Mutating a minibinder against the regulatory protein Spx

The target, bacterial Spx: MKVLFIEYPKCSTCQKAKKHLLSLGVEVEARHIVEDTPSVEELTAWWKRSGLPLKKFFNTSGNLYKELHMKERLPLMSEEEQLKLLSEHGMLIKRPLLVTEQVVLVGFKEENYTNLCSQS

The starting 68-residue binder: EEHFDKEELDYELYEVDFPEFREWYKEKKGITVSDENAMDAYDETEDEYADENFDERLERAKEKMRRR

Co-folded model of the target and the binder:
């Protein structure tokens, strides 16, 4: 099984997620969320595959989210505008992302990673 | 006047102190969350926790950066 792992390498949550993912024996393609930020097309596809509200893709705990006043701005933005903004600011995107052909996981929950890789 | 690298500040802010989160959650919801369930609880309440505790989280992040 080969998966795409979108990470910020200095983030300890991403480090824990990657360590857990590698322990499951899957082949991991790692991609830097800031240096190689997902495109609008990628984010759109991943959002739809995830089944999650688009807001879940935002790094709401981060400084950039606060600095850009995103709490007040998001309700006023279209989904297309939100996706474009995420593609322009990798630090605004919730991390890590785990992308497979069938499933997209946002953030790290050890149980979800284990369940995904054990269920085929 | 203090100047912090924005990238460094952001990853320090992103780090969750789960013991402190669990204390906040218990105070807020009246329920003690196990280590196993802490991430689910955080996922459900992340926005509320992050907003209510931003000043404390920011100061903690800055203190960590000062010690480097």
């Amino acid at each position: 099984m080969k998966v795409l792992f979108i990470e910020y390498p200095k983030c300890s949550t991403c480090q824990k997620a990657k360590k857990h993912l590698l322990s499951l024996g899957v082949e991991v393609e790692a991609r830097h969320i800031v240096e190689d930020t997902p495109s609008v097309e990628e984010l759109t596809a991943w959002w739809k595959r995830s089944g999650l509200p688009l807001k879940k893709f935002f790094n709401t705990s981060g400084n950039l989210y606060k600095e850009l006043h995103m709490k007040e701005r998001l309700p006023l933005m279209s989904e297309e505008e939100q996706l474009k903004l995420l593609s322009e600011h990798g630090m605004l995107i919730k991390r890590p992302l785990l992308v497979t052909e069938q499933v997209v996981l946002v953030g790290f929950k050890e149980e979800n990673y284990t369940n995904l890789c054990s269920q085929s | 006047e203090e100047h912090f690298d924005k990238e460094e500040l952001d990853y320090e802010l992103y780090e969750v102190d789960f013991p402190e989160f669990r204390e906040w959650y218990k105070e807020k919801k009246g329920i003690t969350v196990s280590d196993e369930n802490a991430m689910d609880a955080y996922d459900e309440t992340e926005d509320e926790y992050a907003d209510e505790n931003f000043d404390e989280r920011l100061e903690r992040a800055k203190e960590k950066m000062r010690r480097r």

The site on Spx includes Tyr8, Lys10 to Thr13, Asn59 to Lys66, and the nonpolar Val34, Met91 and Phe108. Target Lys55, Lys56, Lys71, Lys94, Arg95 and Lys109 add positive charge.

Nothing here is measured; all structures and outcomes are predicted. The starting binder has no reliable placement on Spx. Each round mutates the best design so far and is compared with it, and only improvements carry forward. Residues are the binder's unless assigned to the target.

Round 1. For the variant with p.Tyr11Asn and p.Phe54Tyr, in which direction, if any, does predicted binding move?

Result: Sharply upward, and both mutations are kept. The binder now settles into place. Asn11, in helix 1, rests against target Tyr8 and Cys11 and hydrogen-bonds to target Arg95 and the Lys10 backbone. Tyr54, in helix 3, lies against target Lys66 and hydrogen-bonds to target Asn63. A compact amide and an added hydroxyl plausibly suit this polar surface, but their contributions cannot be separated.

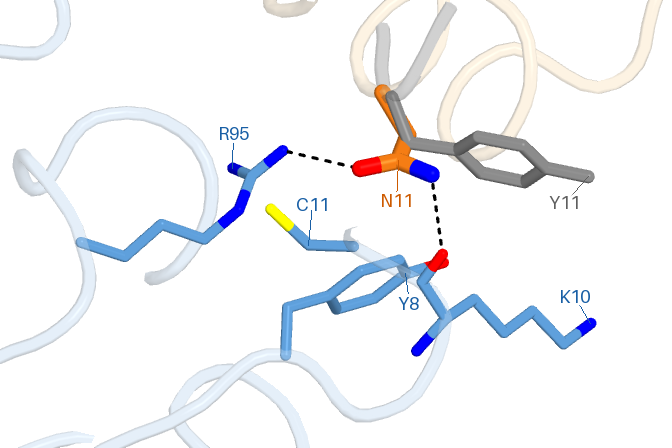
Binder p.Tyr11Asn, old side chain gray and new orange, with target Tyr8, Lys10, Cys11 and Arg95 in blue. The close-ups each come from a single predicted structure, whose polar contacts are dashed; only those that persist from model to model count as bonds in the text.

Round 2. What happens to binding when the binder carries p.Asp10Leu and p.Asn11Gln?

Result: It is predicted to deteriorate greatly, leaving no dependable pose. Asp10, in helix 1, hydrogen-bonds to target Asn59 and the backbone of target Asn63 and Leu64, which a leucine side chain cannot do. Gln11 keeps an amide but may be too long for its partners.

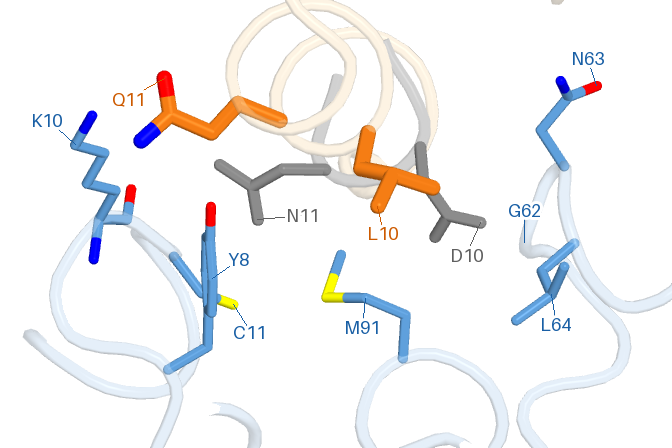
Binder p.Asp10Leu and p.Asn11Gln, overlaid on the earlier pose, with target Tyr8, Cys11, Asn63 and Leu64.

Round 3. Is p.Arg57Leu predicted to improve on the best design so far?

Result: No, a step backward. Arg57 reaches from helix 3 to touch target Ser61 and hydrogen-bond to its backbone. Leucine makes no lasting contact, probably because it lacks both the reach and the donor group.

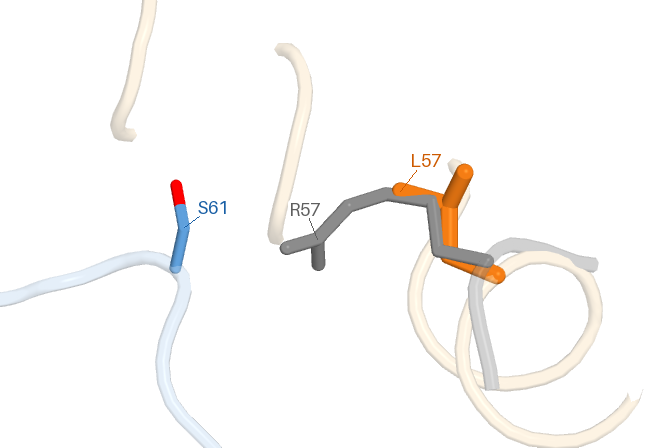
Binder p.Arg57Leu with target Ser61.

Round 4. With p.Asn11Phe and p.Asp47Glu, which way does predicted binding move?

Result: Downward. Phe11 lies against target Tyr8, Lys10 and Cys11 but gives up both of asparagine's hydrogen bonds, and Glu8 loses its salt bridge to target Lys10. Glu47, in helix 3, adds contacts with target Tyr65 and Lys71. The losses around position 11 may outweigh the gains, though this pair alone cannot settle that.

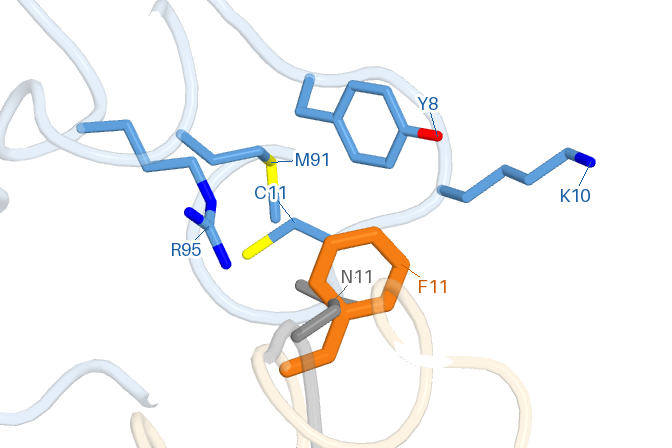
Binder p.Asn11Phe with target Tyr8, Lys10, Cys11 and Arg95.

Round 5. What happens to binding with p.Glu7Lys?

Result: It is expected to deteriorate. Either side chain at this helix 1 position touches target Val34 and Met91, but lysine loses the hydrogen bond and packing with target Tyr8. Tyr14 also loses its hydrogen bond to target Lys94. An acceptor seems to suit this spot better than a positively charged donor.

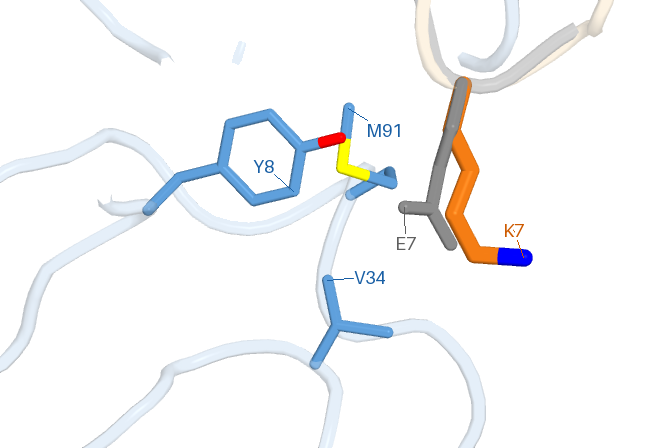
Binder p.Glu7Lys with target Tyr8, Val34 and Met91.

Round 6. Are p.Tyr42Arg and p.Ala50Lys together a predicted improvement?

Result: No, a large step backward, and the binder's placement becomes uncertain. Both original residues face target Ser61 from helix 3, Tyr42 hydrogen-bonding and Ala50 nestling against it. Two long, positive side chains may crowd that loop or be repelled by the basic site.

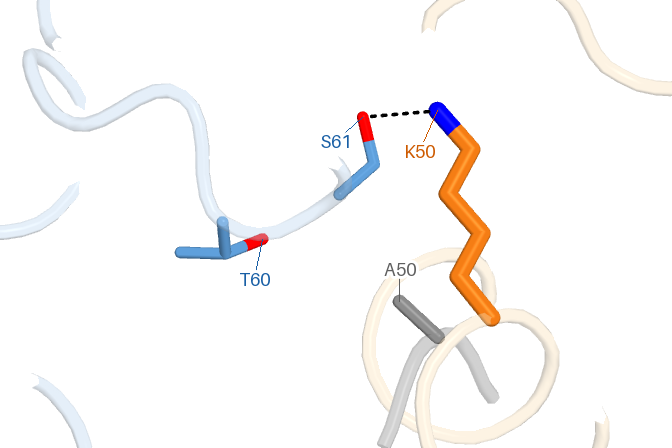
Binder p.Ala50Lys with target Thr60 and Ser61.

Round 7. For p.Leu13Ser with p.Tyr14Leu, what is the direction of any change in binding?

Result: Steeply downward in the prediction, with no trustworthy pose. In helix 1, Leu13 had leaned on target Asn63, while Tyr14 had covered target Cys11, Asn59, Lys94 and Arg95, hydrogen-bonding to the last two. Serine offers less packing surface and leucine has no hydroxyl; either loss could matter.

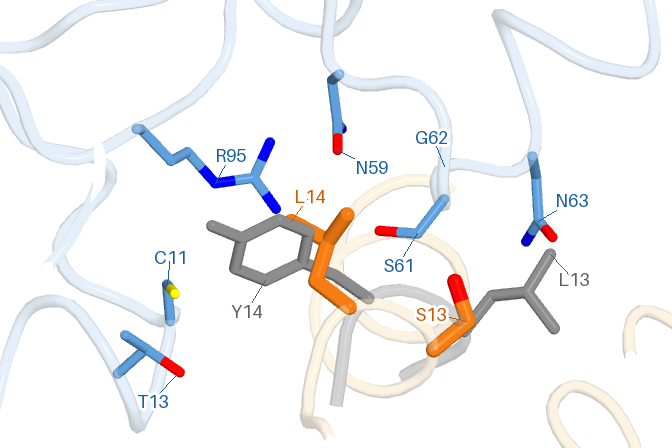
Binder p.Leu13Ser and p.Tyr14Leu with target Cys11, Asn59, Asn63 and Arg95.

Round 8. How does binding respond to p.Asp10Leu and p.Asp47Pro?

Result: Modelled binding deteriorates greatly, and the binder no longer docks reliably. Leucine again removes the hydrogen-bonding group of Asp10. Proline removes the charge that pairs with target Lys55 and may also distort helix 3. Neither mutation is tested alone.

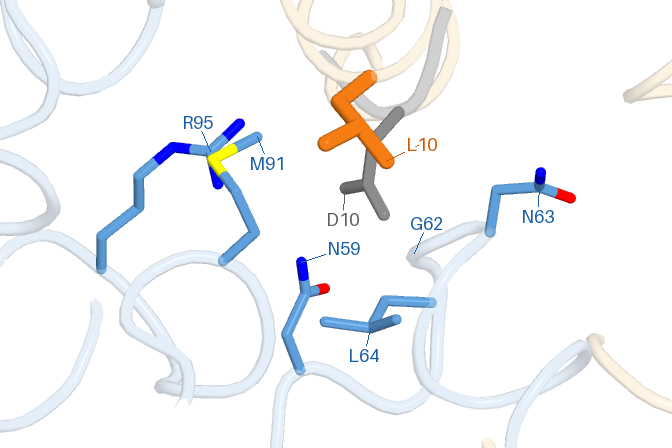
Binder p.Asp10Leu, overlaid on the earlier pose, with target Asn59, Asn63, Leu64 and Met91.

Round 9. Is the variant with p.Glu15Tyr and p.Tyr54Gln predicted to be an improvement?

Result: No, a major setback, without a convincing pose. Glu15, in a loop, had hydrogen-bonded to both the side chain and backbone of target Ser12, an arrangement bulky tyrosine may not reproduce. Gln54 stays polar but lacks the ring that lay against target Lys66.

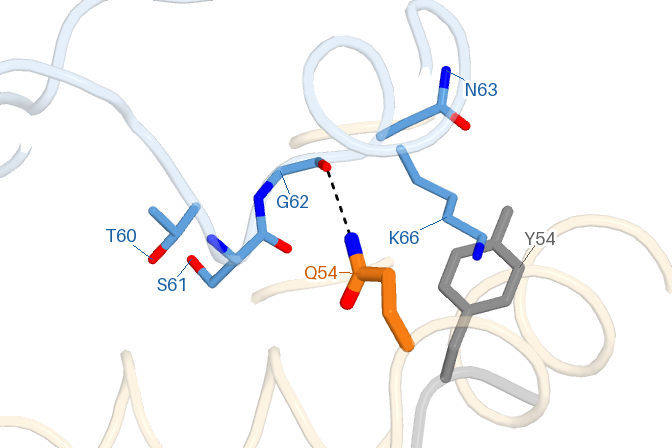
Binder p.Tyr54Gln with target Asn63 and Lys66.

Round 10. Which way do p.Glu15Ser and p.Ala50Ile move predicted binding?

Result: Far downward, with the pose again in doubt. Ser15 may be too short to reach target Ser12, and branched Ile50 may not fit where alanine meets target Ser61. Both readings agree with earlier rounds, but neither is isolated.

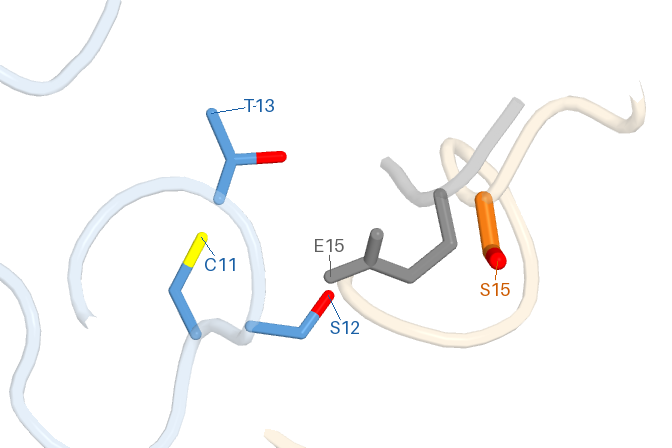
Binder p.Glu15Ser, overlaid on the earlier pose, with target Cys11, Ser12 and Thr13.

Round 11. What happens to binding when the binder carries p.Asp47Glu alone?

Result: It is predicted to improve, and the mutation is kept. Glu47 preserves the salt bridge to target Lys55 and the contact with target Thr60. One extra methylene apparently lets it also reach target Tyr65 and Lys71, hydrogen-bonding to the tyrosine. This points to Phe11 as the liability in round 4.

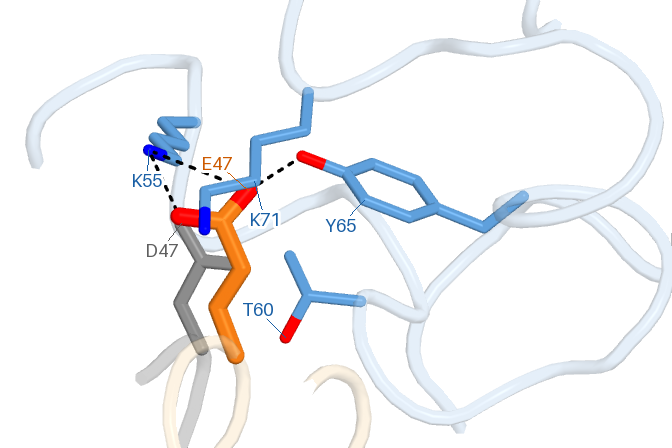
Binder p.Asp47Glu with target Lys55, Thr60, Tyr65 and Lys71.

Round 12. Are p.Asp40Val and p.Tyr54Thr predicted to beat the best design so far?

Result: No, they fall far behind. Val40, in helix 3, forfeits a salt bridge to target Lys109 and finds no stable partner. Thr54 still touches target Lys66 but loses the hydrogen bond to target Asn63, presumably for lack of reach.

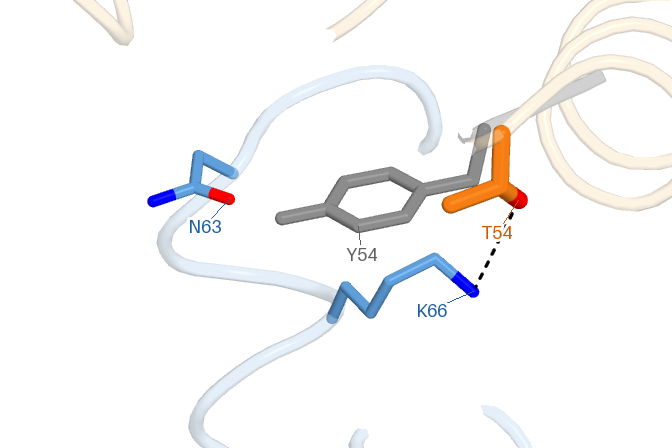
Binder p.Tyr54Thr with target Asn63 and Lys66.

Round 13. For p.Asp10Thr with p.Asp43Leu, in which direction does computed binding shift?

Result: Strongly downward. Thr10 retains only the contact with target Met91, losing the hydrogen bonds to the backbone of target Asn63 and Leu64. Leu43, in helix 3, gives up a salt bridge to target Lys109 and merely grazes target Lys56. New contacts elsewhere apparently cannot replace the two carboxylates.

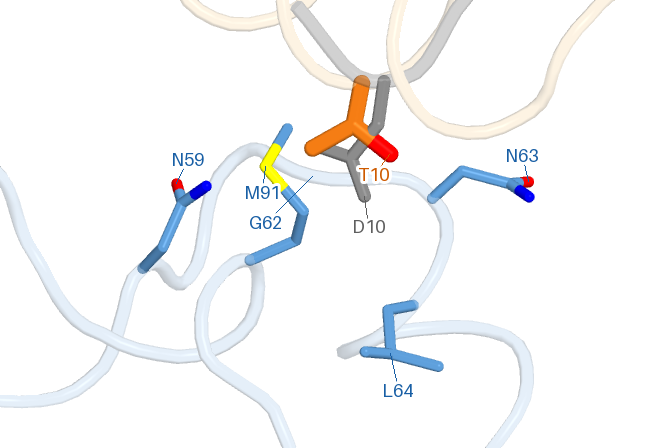
Binder p.Asp10Thr with target Gly62, Asn63, Leu64 and Met91.

Round 14. What becomes of binding with p.Arg57Thr?

Result: It is predicted to deteriorate greatly. Like leucine before it, threonine loses the hydrogen bond to the backbone of target Ser61 and makes no persistent contact. Polarity without length seems insufficient here.

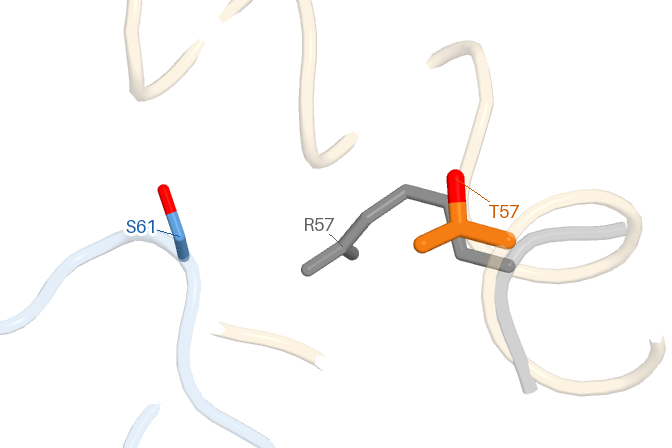
Binder p.Arg57Thr with target Ser61.

Round 15. Do p.Lys6His and p.Leu13Tyr give a predicted improvement?

Result: No, a long step backward. Both helix 1 residues gain contacts: His6 hydrogen-bonds to target Glu67, and Tyr13 touches target Gly62 as well as Asn63. However, Asp10 loses its contact with target Gly62 and its bond to the target Asn63 backbone, and Tyr14 loses its bond to the target Arg95 backbone. The larger ring may be displacing its neighbours.

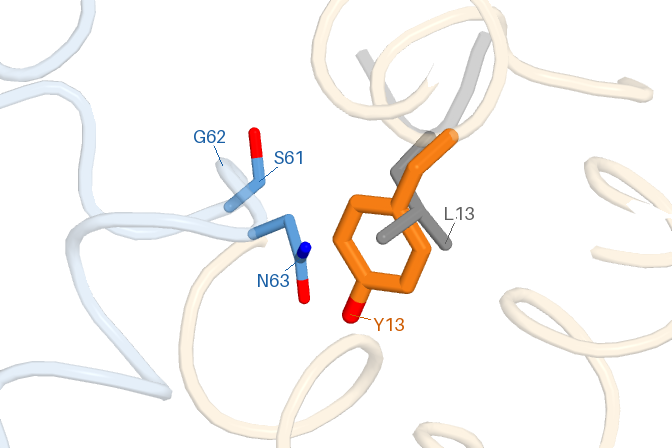
Binder p.Leu13Tyr with target Ser61, Gly62 and Asn63.

Round 16. With p.Tyr14Ser and p.Asp51Gln, which way does predicted binding go?

Result: Upward, and both mutations are kept. Ser14 trades tyrosine's broad contacts for a hydrogen bond to target Asn59. Gln51, in helix 3, trades salt bridges with target Lys66 and Lys71 for a hydrogen bond to the former. Glu15 now also presses against target Ser12 and hydrogen-bonds to target Thr13, perhaps because its neighbour is smaller. The contacts do not fully explain the gain.

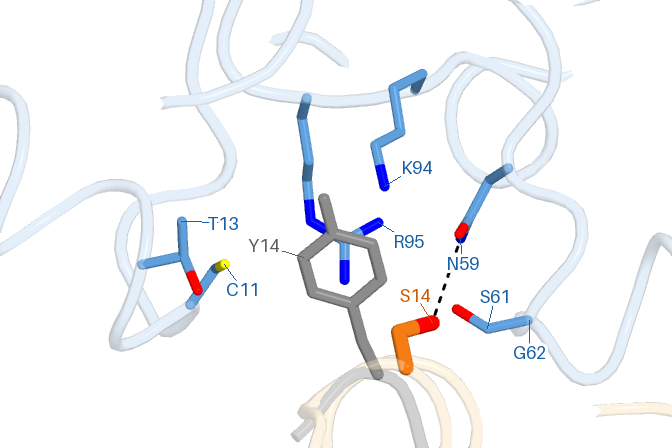
Binder p.Tyr14Ser with target Cys11, Thr13, Asn59, Lys94 and Arg95.

Round 17. What happens to binding with p.Ser14Glu and p.Glu46Arg?

Result: It is expected to deteriorate greatly. Glu14 forms salt bridges with target Lys94 and Arg95, but the bond to target Asn59 goes, as do the new contacts of Glu15. In helix 3, Glu46 had hydrogen-bonded to target Ser61 and paired with target Lys94. Arg46 finds other hydrogen bonds but puts a positive charge beside that lysine, so repulsion may contribute.

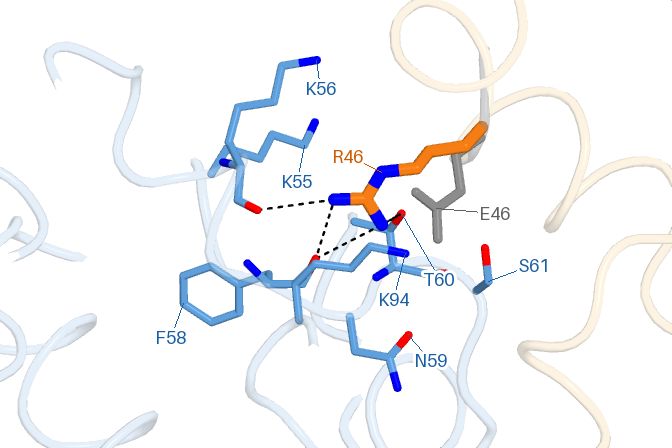
Binder p.Glu46Arg with target Lys56, Phe58, Thr60, Ser61 and Lys94.

The best design overall comes from round 16 and carries p.Tyr11Asn, p.Tyr14Ser, p.Asp47Glu, p.Asp51Gln and p.Phe54Tyr. It ranks far above the start, with a confidently predicted interface.

Its sequence: EEHFDKEELDNELSEVDFPEFREWYKEKKGITVSDENAMDAYDETEEEYAQENYDERLERAKEKMRRR

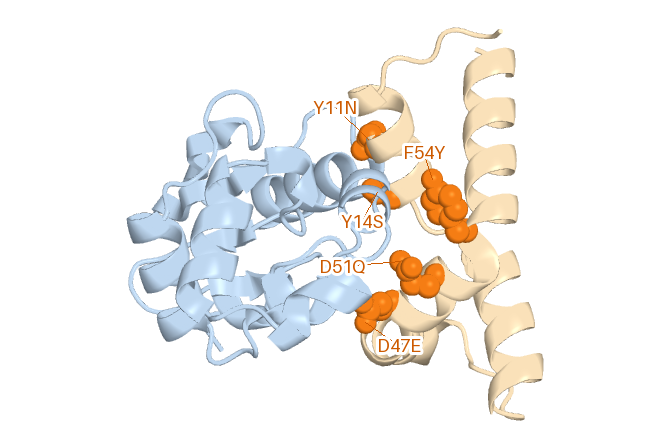
The final complex, target pale blue and binder pale orange, with side chains that differ from the start as orange spheres.

Against Spx, the predictions favor an acidic, hydrogen-bonding face built from two helices. Around helix 1, they favor Glu7 at target Tyr8, Asp10 at the backbone of target Asn63 and Leu64, compact Asn11 at target Arg95, moderately sized Leu13 at target Asn63, and Glu15 at target Ser12. Small, polar Ser14 is favored in combination with Gln51.

Along helix 3, they favor carboxylates at 40, 43 and 46 facing target Lys109 and Lys94, and the longer Glu47 at target Lys55 and Tyr65. Small Ala50 and long Arg57 meet target Ser61, while Tyr54 spans target Asn63 and Lys66. The evidence is clearest at positions 7, 47 and 57, which are mutated singly. The predictions argue against replacing polar partners with hydrophobic residues, shortening 54 or 57, adding bulk near target Ser61 and Gly62, and bringing new positive charge to this basic site.